# Varying a nanobody against a Weissella FeS cluster biogenesis protein

The target is an FeS cluster biogenesis domain-containing protein from Weissella.

Target sequence: MDLEFSDDVMMRIKKHLNADTVVVLDFDDGVGPFSKVGICSLDTAFKLVLTTKAAATPEFDAEIESNLGQVLIKDYSKEQLDQQMTVIQDDNLNLVLKGAGGILDGHMQMIDLQNK

Starting nanobody, numbered sequentially along the chain: EVQLVESGGGLVQPGGSLRLSCAASGFTISDYSMSWVRQAPGKGLEWIGRIAILGDTKYNPSLQSLVTISRDNSKNTLYLQMNSLRAEDTATYYCARGSFSDNKRLKYWGQGTTVTVSS

Predicted complex (target, then binder):
């Protein structure tokens, strides 16, 4: 299972990276410190979370490979993901998570929590 | 302009070790994932491994015990350390920008450096 960030997305992420950065692809299902049970639709929703090694918690028990490096996930969220995925930026600067079958999240948030 | 230049190839005896270098210009090497690929005479391209932006490495499983990828950000240079070399490791070695084993996803290839493993 791999995740490719497009060059323009990588440039946005890179502004926030340091030696302590941990990258999380969080399935927004209310489980874990970054997930919020909100008024979200029945559609799949994810967040790209930049956090610290100290703030990463045990529910992020699996990883996926990316051109950025290791990306942590909750293992059961693999059922919502594809074997090959991309993160691109649309014309409105939204992050789009795409899989083999199409768009998995058309308005994925990137959230930097490293300074909380 | 993006350029990659490999060096450090040559003749080495079986069982020997060799470190290849890939000097990057036109971009900062730590800003991108970088791969090593080789091509043996008369064979197709074989992906060796990559170093990702955060420093994580991944290798072709058939080669992972023989190779180590590293970089020196102060010299803007990528390295490939090869150990316990065999005649079958004779190839032209390339660096390229990108992280995945699908060679179509790799960009800005260097000219290559040739390694010959022979007694």
């Amino acid at each position: 299972m791999d995740l490719e960030f497009s060059d323009d997305v990588m440039m946005r992420i890179k502004k926030h990276l340091n030696a302590d950065t941990v990258v999380v692809l969080d399935f927004d299902d209310g489980v874990g410190p970054f997930s919020k049970v909100g008024i979200c639709s029945l559609d799949t929703a994810f967040k790209l979370v930049l956090t610290t090694k100290a703030a990463a918690t045990p529910e992020f028990d699996a990883e996926i490979e990316s051109n950025l490096g290791q990306v942590l996930i909750k293992d059961y969220s693999k059922e919502q993901l594809d074997q090959q995925m991309t993160v691109i930026q649309d014309d409105n600067l939204n992050l789009v998570l795409k899989g083999a079958g199409g768009i998995l999240d058309g308005h994925m948030q990137m959230i930097d929590l490293q300074n909380k | 302009e993006v350029q990659l230049v490999e060096s450090g190839g040559g003749l080495v005896q079986p069982g020997g070790s060799l470190r290849l270098s890939c000097a990057a210009s036109g971009f900062t090497i730590s800003d991108y994932s970088m791969s090593w690929v080789r091509q043996a005479p008369g064979k197709g391209l074989e992906w060796i491994g990559r170093i990702a932006i955060l420093g994580d490495t991944k290798y072709n499983p058939s080669l992972q015990s023989l190779v180590t990828i590293s970089r020196d950000n102060s010299k803007n240079t990528l390295y490939l350390q090869m150990n316990s070399l065999r005649a079958e490791d004779t190839a032209t070695y390339y660096c390229a920008r990108g992280s995945f084993s699908d060679n179509k996803r790799l960009k800005y290839w260097g000219q290559g450096t040739t390694v010959t493993v022979s007694s």

All structures and outcomes here come from computer predictions of the interface, not from measurements.

## 1. R50->S

Predicted affinity decreases with R50->S in CDR2. The arginine only grazes target E65 and S66, yet with serine the model cannot place the nanobody reliably. A long, positive side chain near the acidic E65 may matter more than such light contact suggests.

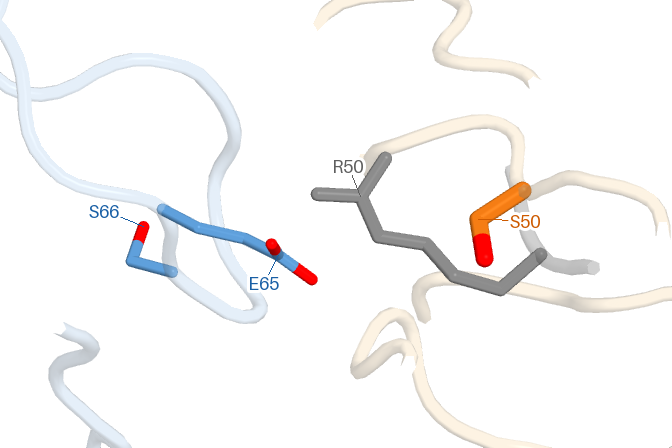
R50->S near target E65 and S66, with the old side chain in gray, the new one in orange and target residues in blue. These views use one predicted model apiece and draw its polar contacts as dashes; the discussion ignores those that don't recur across predictions.

## 2. I53->H

I53->H, also in CDR2, has a negative predicted effect. Isoleucine rests against target M10 and L68, and its backbone hydrogen-bonds to that of L68. Histidine leaves the binding geometry uncertain, perhaps because its polar ring fits this greasy patch poorly.

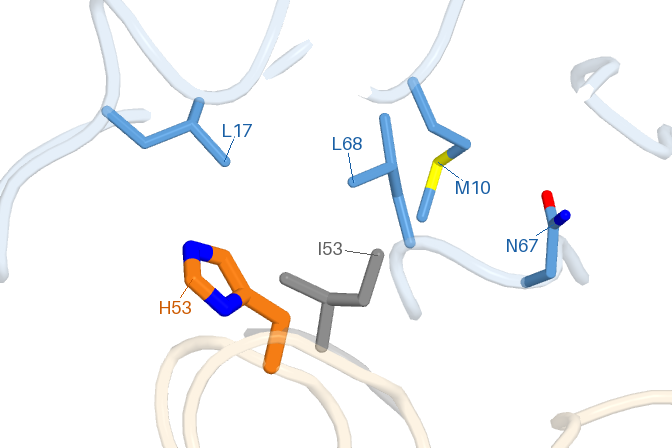
I53->H beside target M10, L17, N67 and L68.

## 3. A52->Y

With A52->Y in CDR2, the nanobody is less likely to bind, by the model. Alanine lightly brushes the target stretch from S66 to G69. No dependable complex emerges with tyrosine, which may be too large for the space.

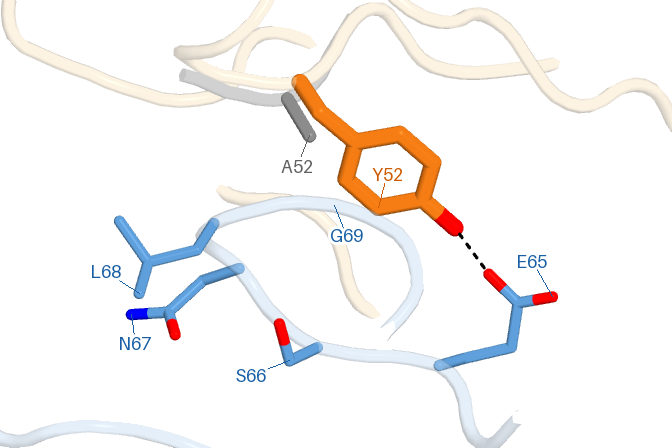
A52->Y alongside target residues E65 through G69.

## 4. A52->R

A52->R lowers predicted affinity. Arginine is more flexible than tyrosine, but it too leaves the nanobody's placement unresolved. It probably brings too much bulk to the spot where alanine's methyl group skims target S66 through G69.

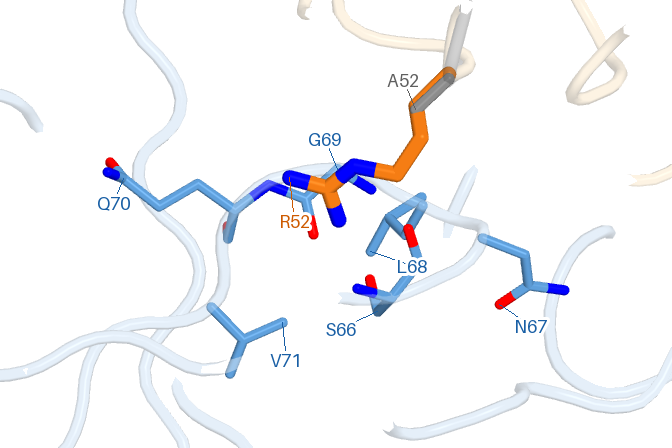
A52->R, laid onto the earlier design's pose, with target residues S66 through V71.

## 5. R105->N

In CDR3, the predicted effect of R105->N is negative. Arginine forms salt bridges with target D2 and E4, which a short, neutral asparagine cannot replace. That loss is a plausible cause, though the new complex is too uncertain to inspect.

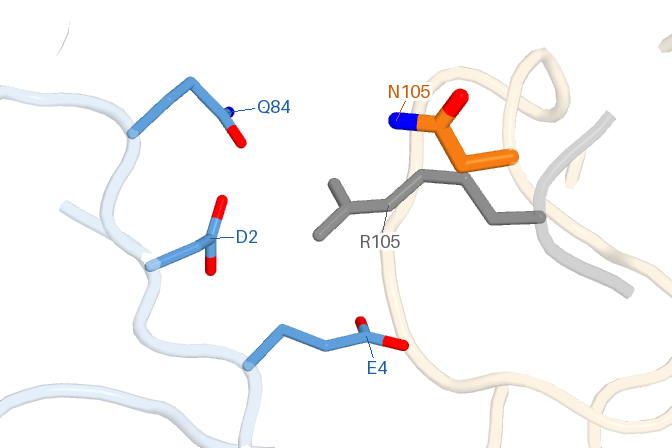
R105->N with target D2, E4 and Q84.

## 6. L54->F

The model rates binding as less likely after L54->F in CDR2. Leucine nestles against target L17 and L68 and shares a backbone hydrogen bond with the latter. Phenylalanine is also hydrophobic but yields no trustworthy arrangement, suggesting that its rigid ring is hard to accommodate.

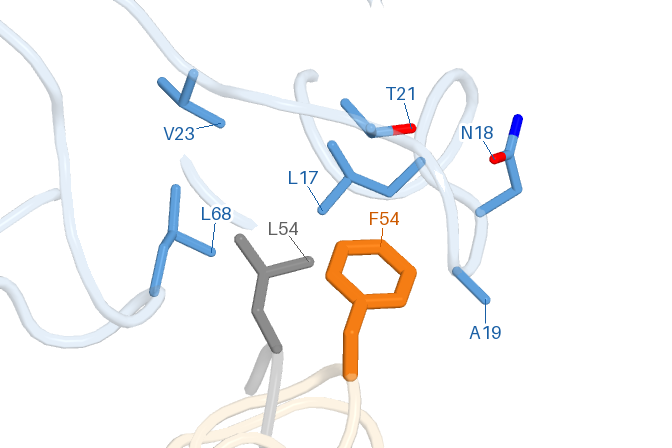
L54->F among target residues including L17, T21, V23 and L68.

## 7. S99->Y

S99->Y in CDR3 decreases predicted affinity. The small serine lies against target N67, and tyrosine may crowd that residue. The model does not settle on a complex, so there are no new contacts to confirm this.

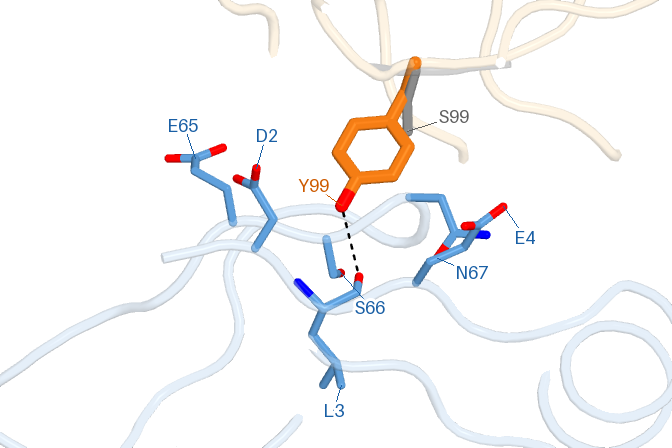
S99->Y near target D2 through E4 and E65 through N67.

## 8. A52->V

A52->V has a negative effect in the prediction. Valine is only modestly larger than the alanine bordering target S66 through G69, yet the binding mode becomes unclear. Even a small branched side chain appears to be too much here.

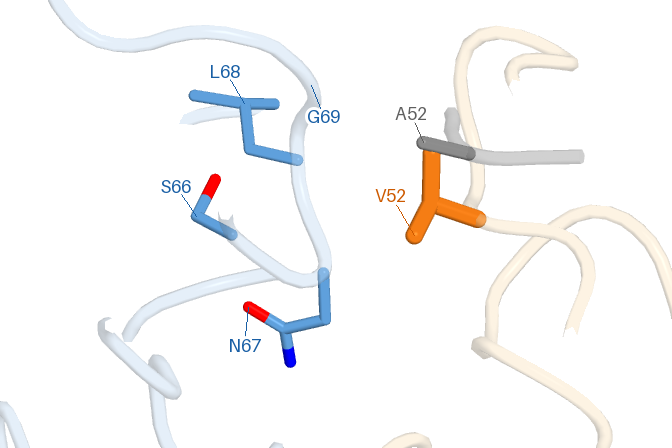
A52->V facing target S66, N67, L68 and G69.

## 9. F100->I

Predicted affinity is essentially unchanged by F100->I in CDR3. Isoleucine keeps phenylalanine's contacts with target D2, E4, S66 and N67 and adds E65. Binder Y32 now meets target M10, and binder I53 gains packing and a backbone hydrogen bond with target N67.

In exchange, N67 loses its hydrogen bond from binder S33 and its contact with binder S99. The changes seem to cancel, and the starting nanobody remains the best design so far.

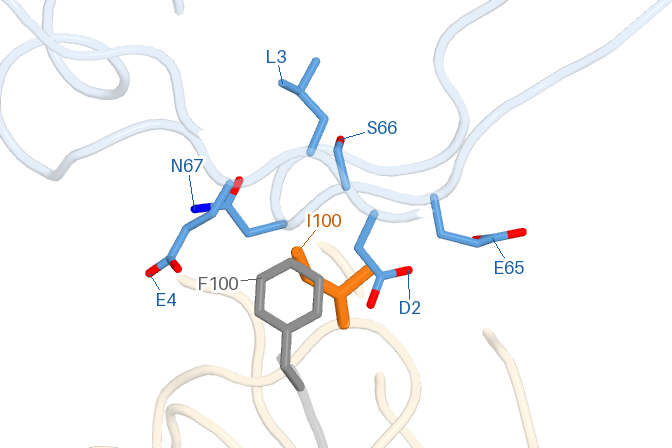
F100->I with target D2 through E4 and E65 through N67.

## 10. I53->F

I53->F makes binding less likely, by the model. Isoleucine's fit against target M10 and L68 gives way to a poorly defined complex. Both polar histidine and nonpolar phenylalanine are unfavorable, so ring size or shape is a likelier explanation than polarity alone.

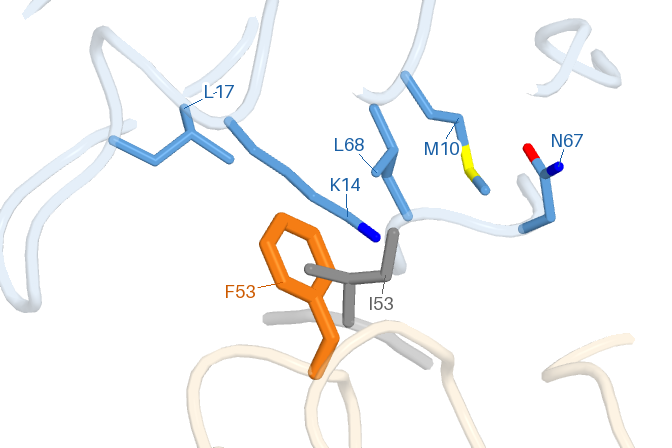
I53->F amid target M10, K14, L17, N67 and L68.

## 11. S33->A

Predicted affinity increases with S33->A in CDR1. Alanine gives up serine's hydrogen bond to the backbone of target N67 but still leans on that residue, while binder I53 gains a backbone-to-backbone bond with it. Removing the hydroxyl may let the two main chains pair more favorably. This becomes the best design so far, and A33 is carried forward.

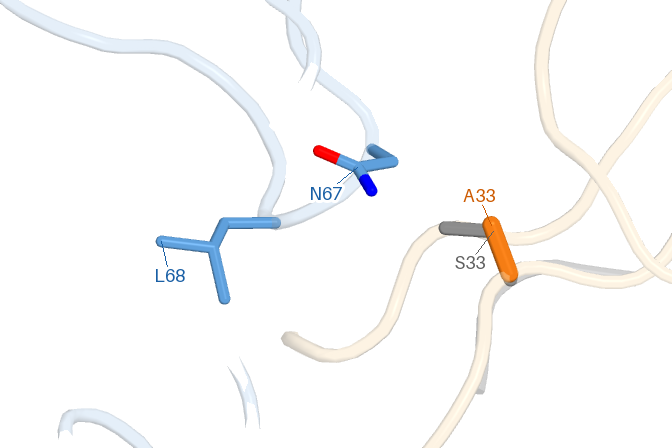
S33->A next to target N67 and L68.

## 12. A52->L

Added to the A33 design, A52->L sharply decreases predicted affinity. Alanine's glancing contact with target S66 through G69 is replaced by an unreliable placement. Leucine may wedge the chains apart, just where neighboring binder I53 and L54 make backbone hydrogen bonds to the target.

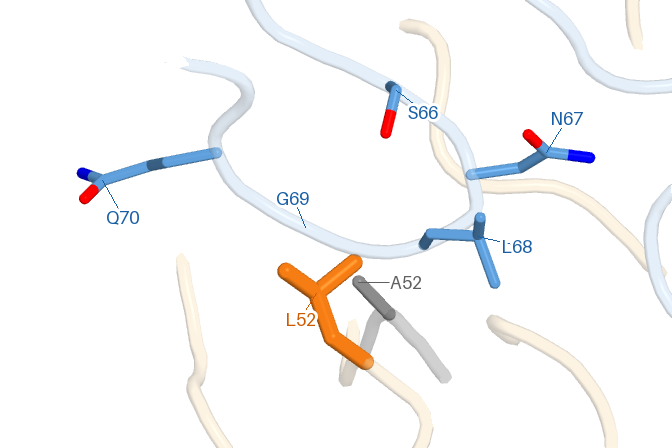
A52->L beside target residues S66 through Q70.

## 13. A52->Y

A52->Y, this time with binder A33 present, has a strongly negative predicted effect. Again the model finds no convincing complex. The mutation at position 33 apparently opens no room for a ring where alanine skirts target S66 through G69.

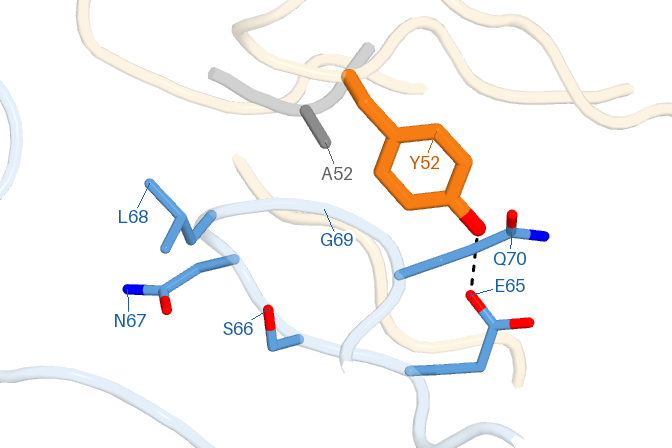
A52->Y along target residues E65 through Q70.

## 14. I53->V

With I53->V, the A33 design is more likely to bind, by the model. Valine keeps the packing with target M10 and L68 and trades that with N67 for K14, while its backbone bonds to both N67 and L68. The backbone of binder S30 gains a hydrogen bond to target K14, and binder D31 reaches target M11.

The smaller side chain may let CDR1 settle closer to the target's helix. V53 joins A33 in the best design so far.

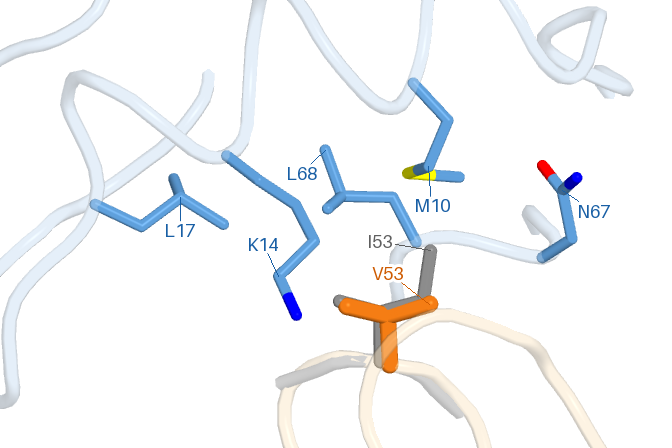
I53->V with target M10, K14, L17, N67 and L68.

## 15. L54->M

The predicted effect of L54->M is positive. Methionine preserves leucine's contacts with target L17 and L68, including the backbone bond to L68, and also touches target V23. Its slender, flexible chain probably reaches hydrophobic surface in a way that phenylalanine's ring cannot. M54 is kept alongside A33 and V53.

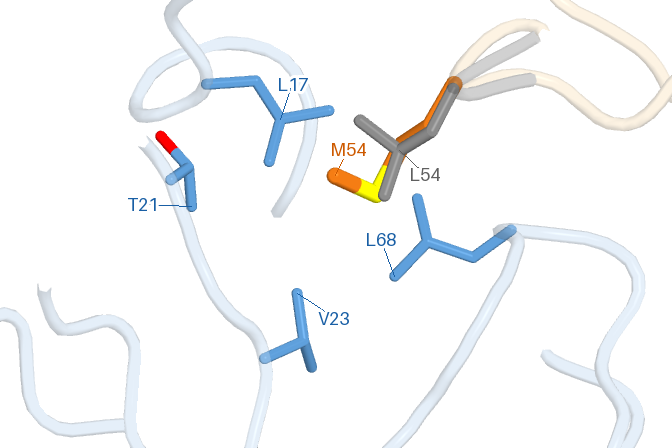
L54->M among target L17, T21, V23 and L68.

## 16. R105->K

Predicted affinity falls steeply with R105->K. Lysine keeps the positive charge but loses the salt bridges to target D2 and E4, merely brushing E4 and Q84. Binder K58 also loses its salt bridge to target E65, and binder F100 its packing with target E65 and S66. Arginine's broad guanidinium group seems to span the acidic pair and steady the surrounding interface.

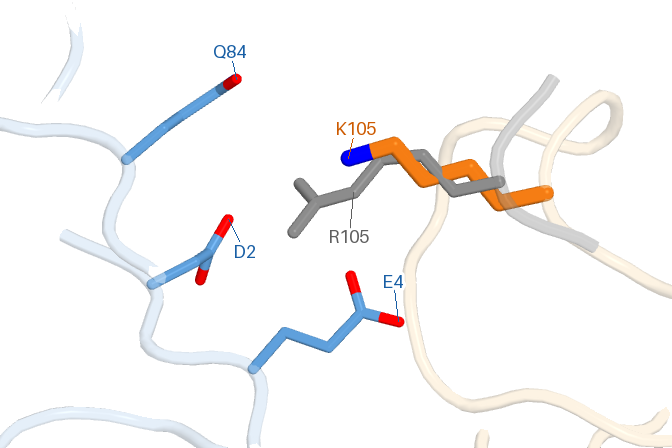
R105->K near target D2, E4 and Q84.

## What this target wants from a binder

The best design overall is design 15, carrying S33->A + I53->V + L54->M. Its predicted affinity is far higher than the starting nanobody's.

Final sequence: EVQLVESGGGLVQPGGSLRLSCAASGFTISDYAMSWVRQAPGKGLEWIGRIAVMGDTKYNPSLQSLVTISRDNSKNTLYLQMNSLRAEDTATYYCARGSFSDNKRLKYWGQGTTVTVSS

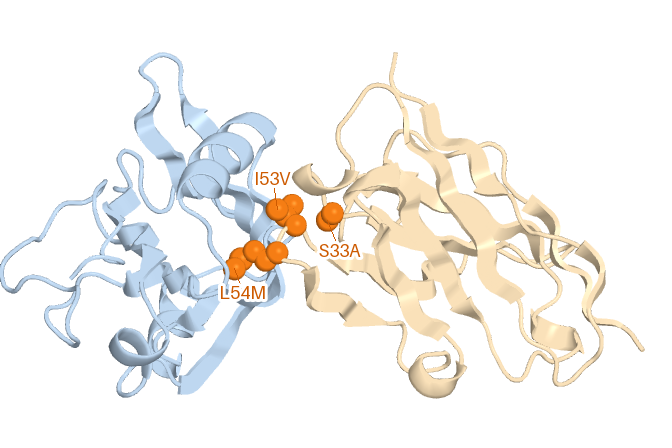
The final complex, with the target in pale blue, the binder in pale orange and the side chains from S33->A + I53->V + L54->M as orange spheres.

The predictions favor a close fit around the target's N67 and L68 loop, held by backbone hydrogen bonds from binder positions 53 and 54. They prefer compact valine at 53, against target M10, K14 and L68, and flexible methionine at 54, against target L17, V23 and L68. Nearby binder residues do best small: alanine at 33 and 52, serine at 99.

The target's acidic strands call for positive partners. In the final model, binder R105 pairs with target D2 and E4, while binder R50 and K58 pair with target E65. On the helix the charges are reversed, with binder D31 meeting target K14. Binder position 100 covers the strands about equally well as phenylalanine or isoleucine.

The predictions argue against enlarging binder A52, putting rings at 53, 54 or 99, shortening R50 to serine, or replacing R105, even with lysine.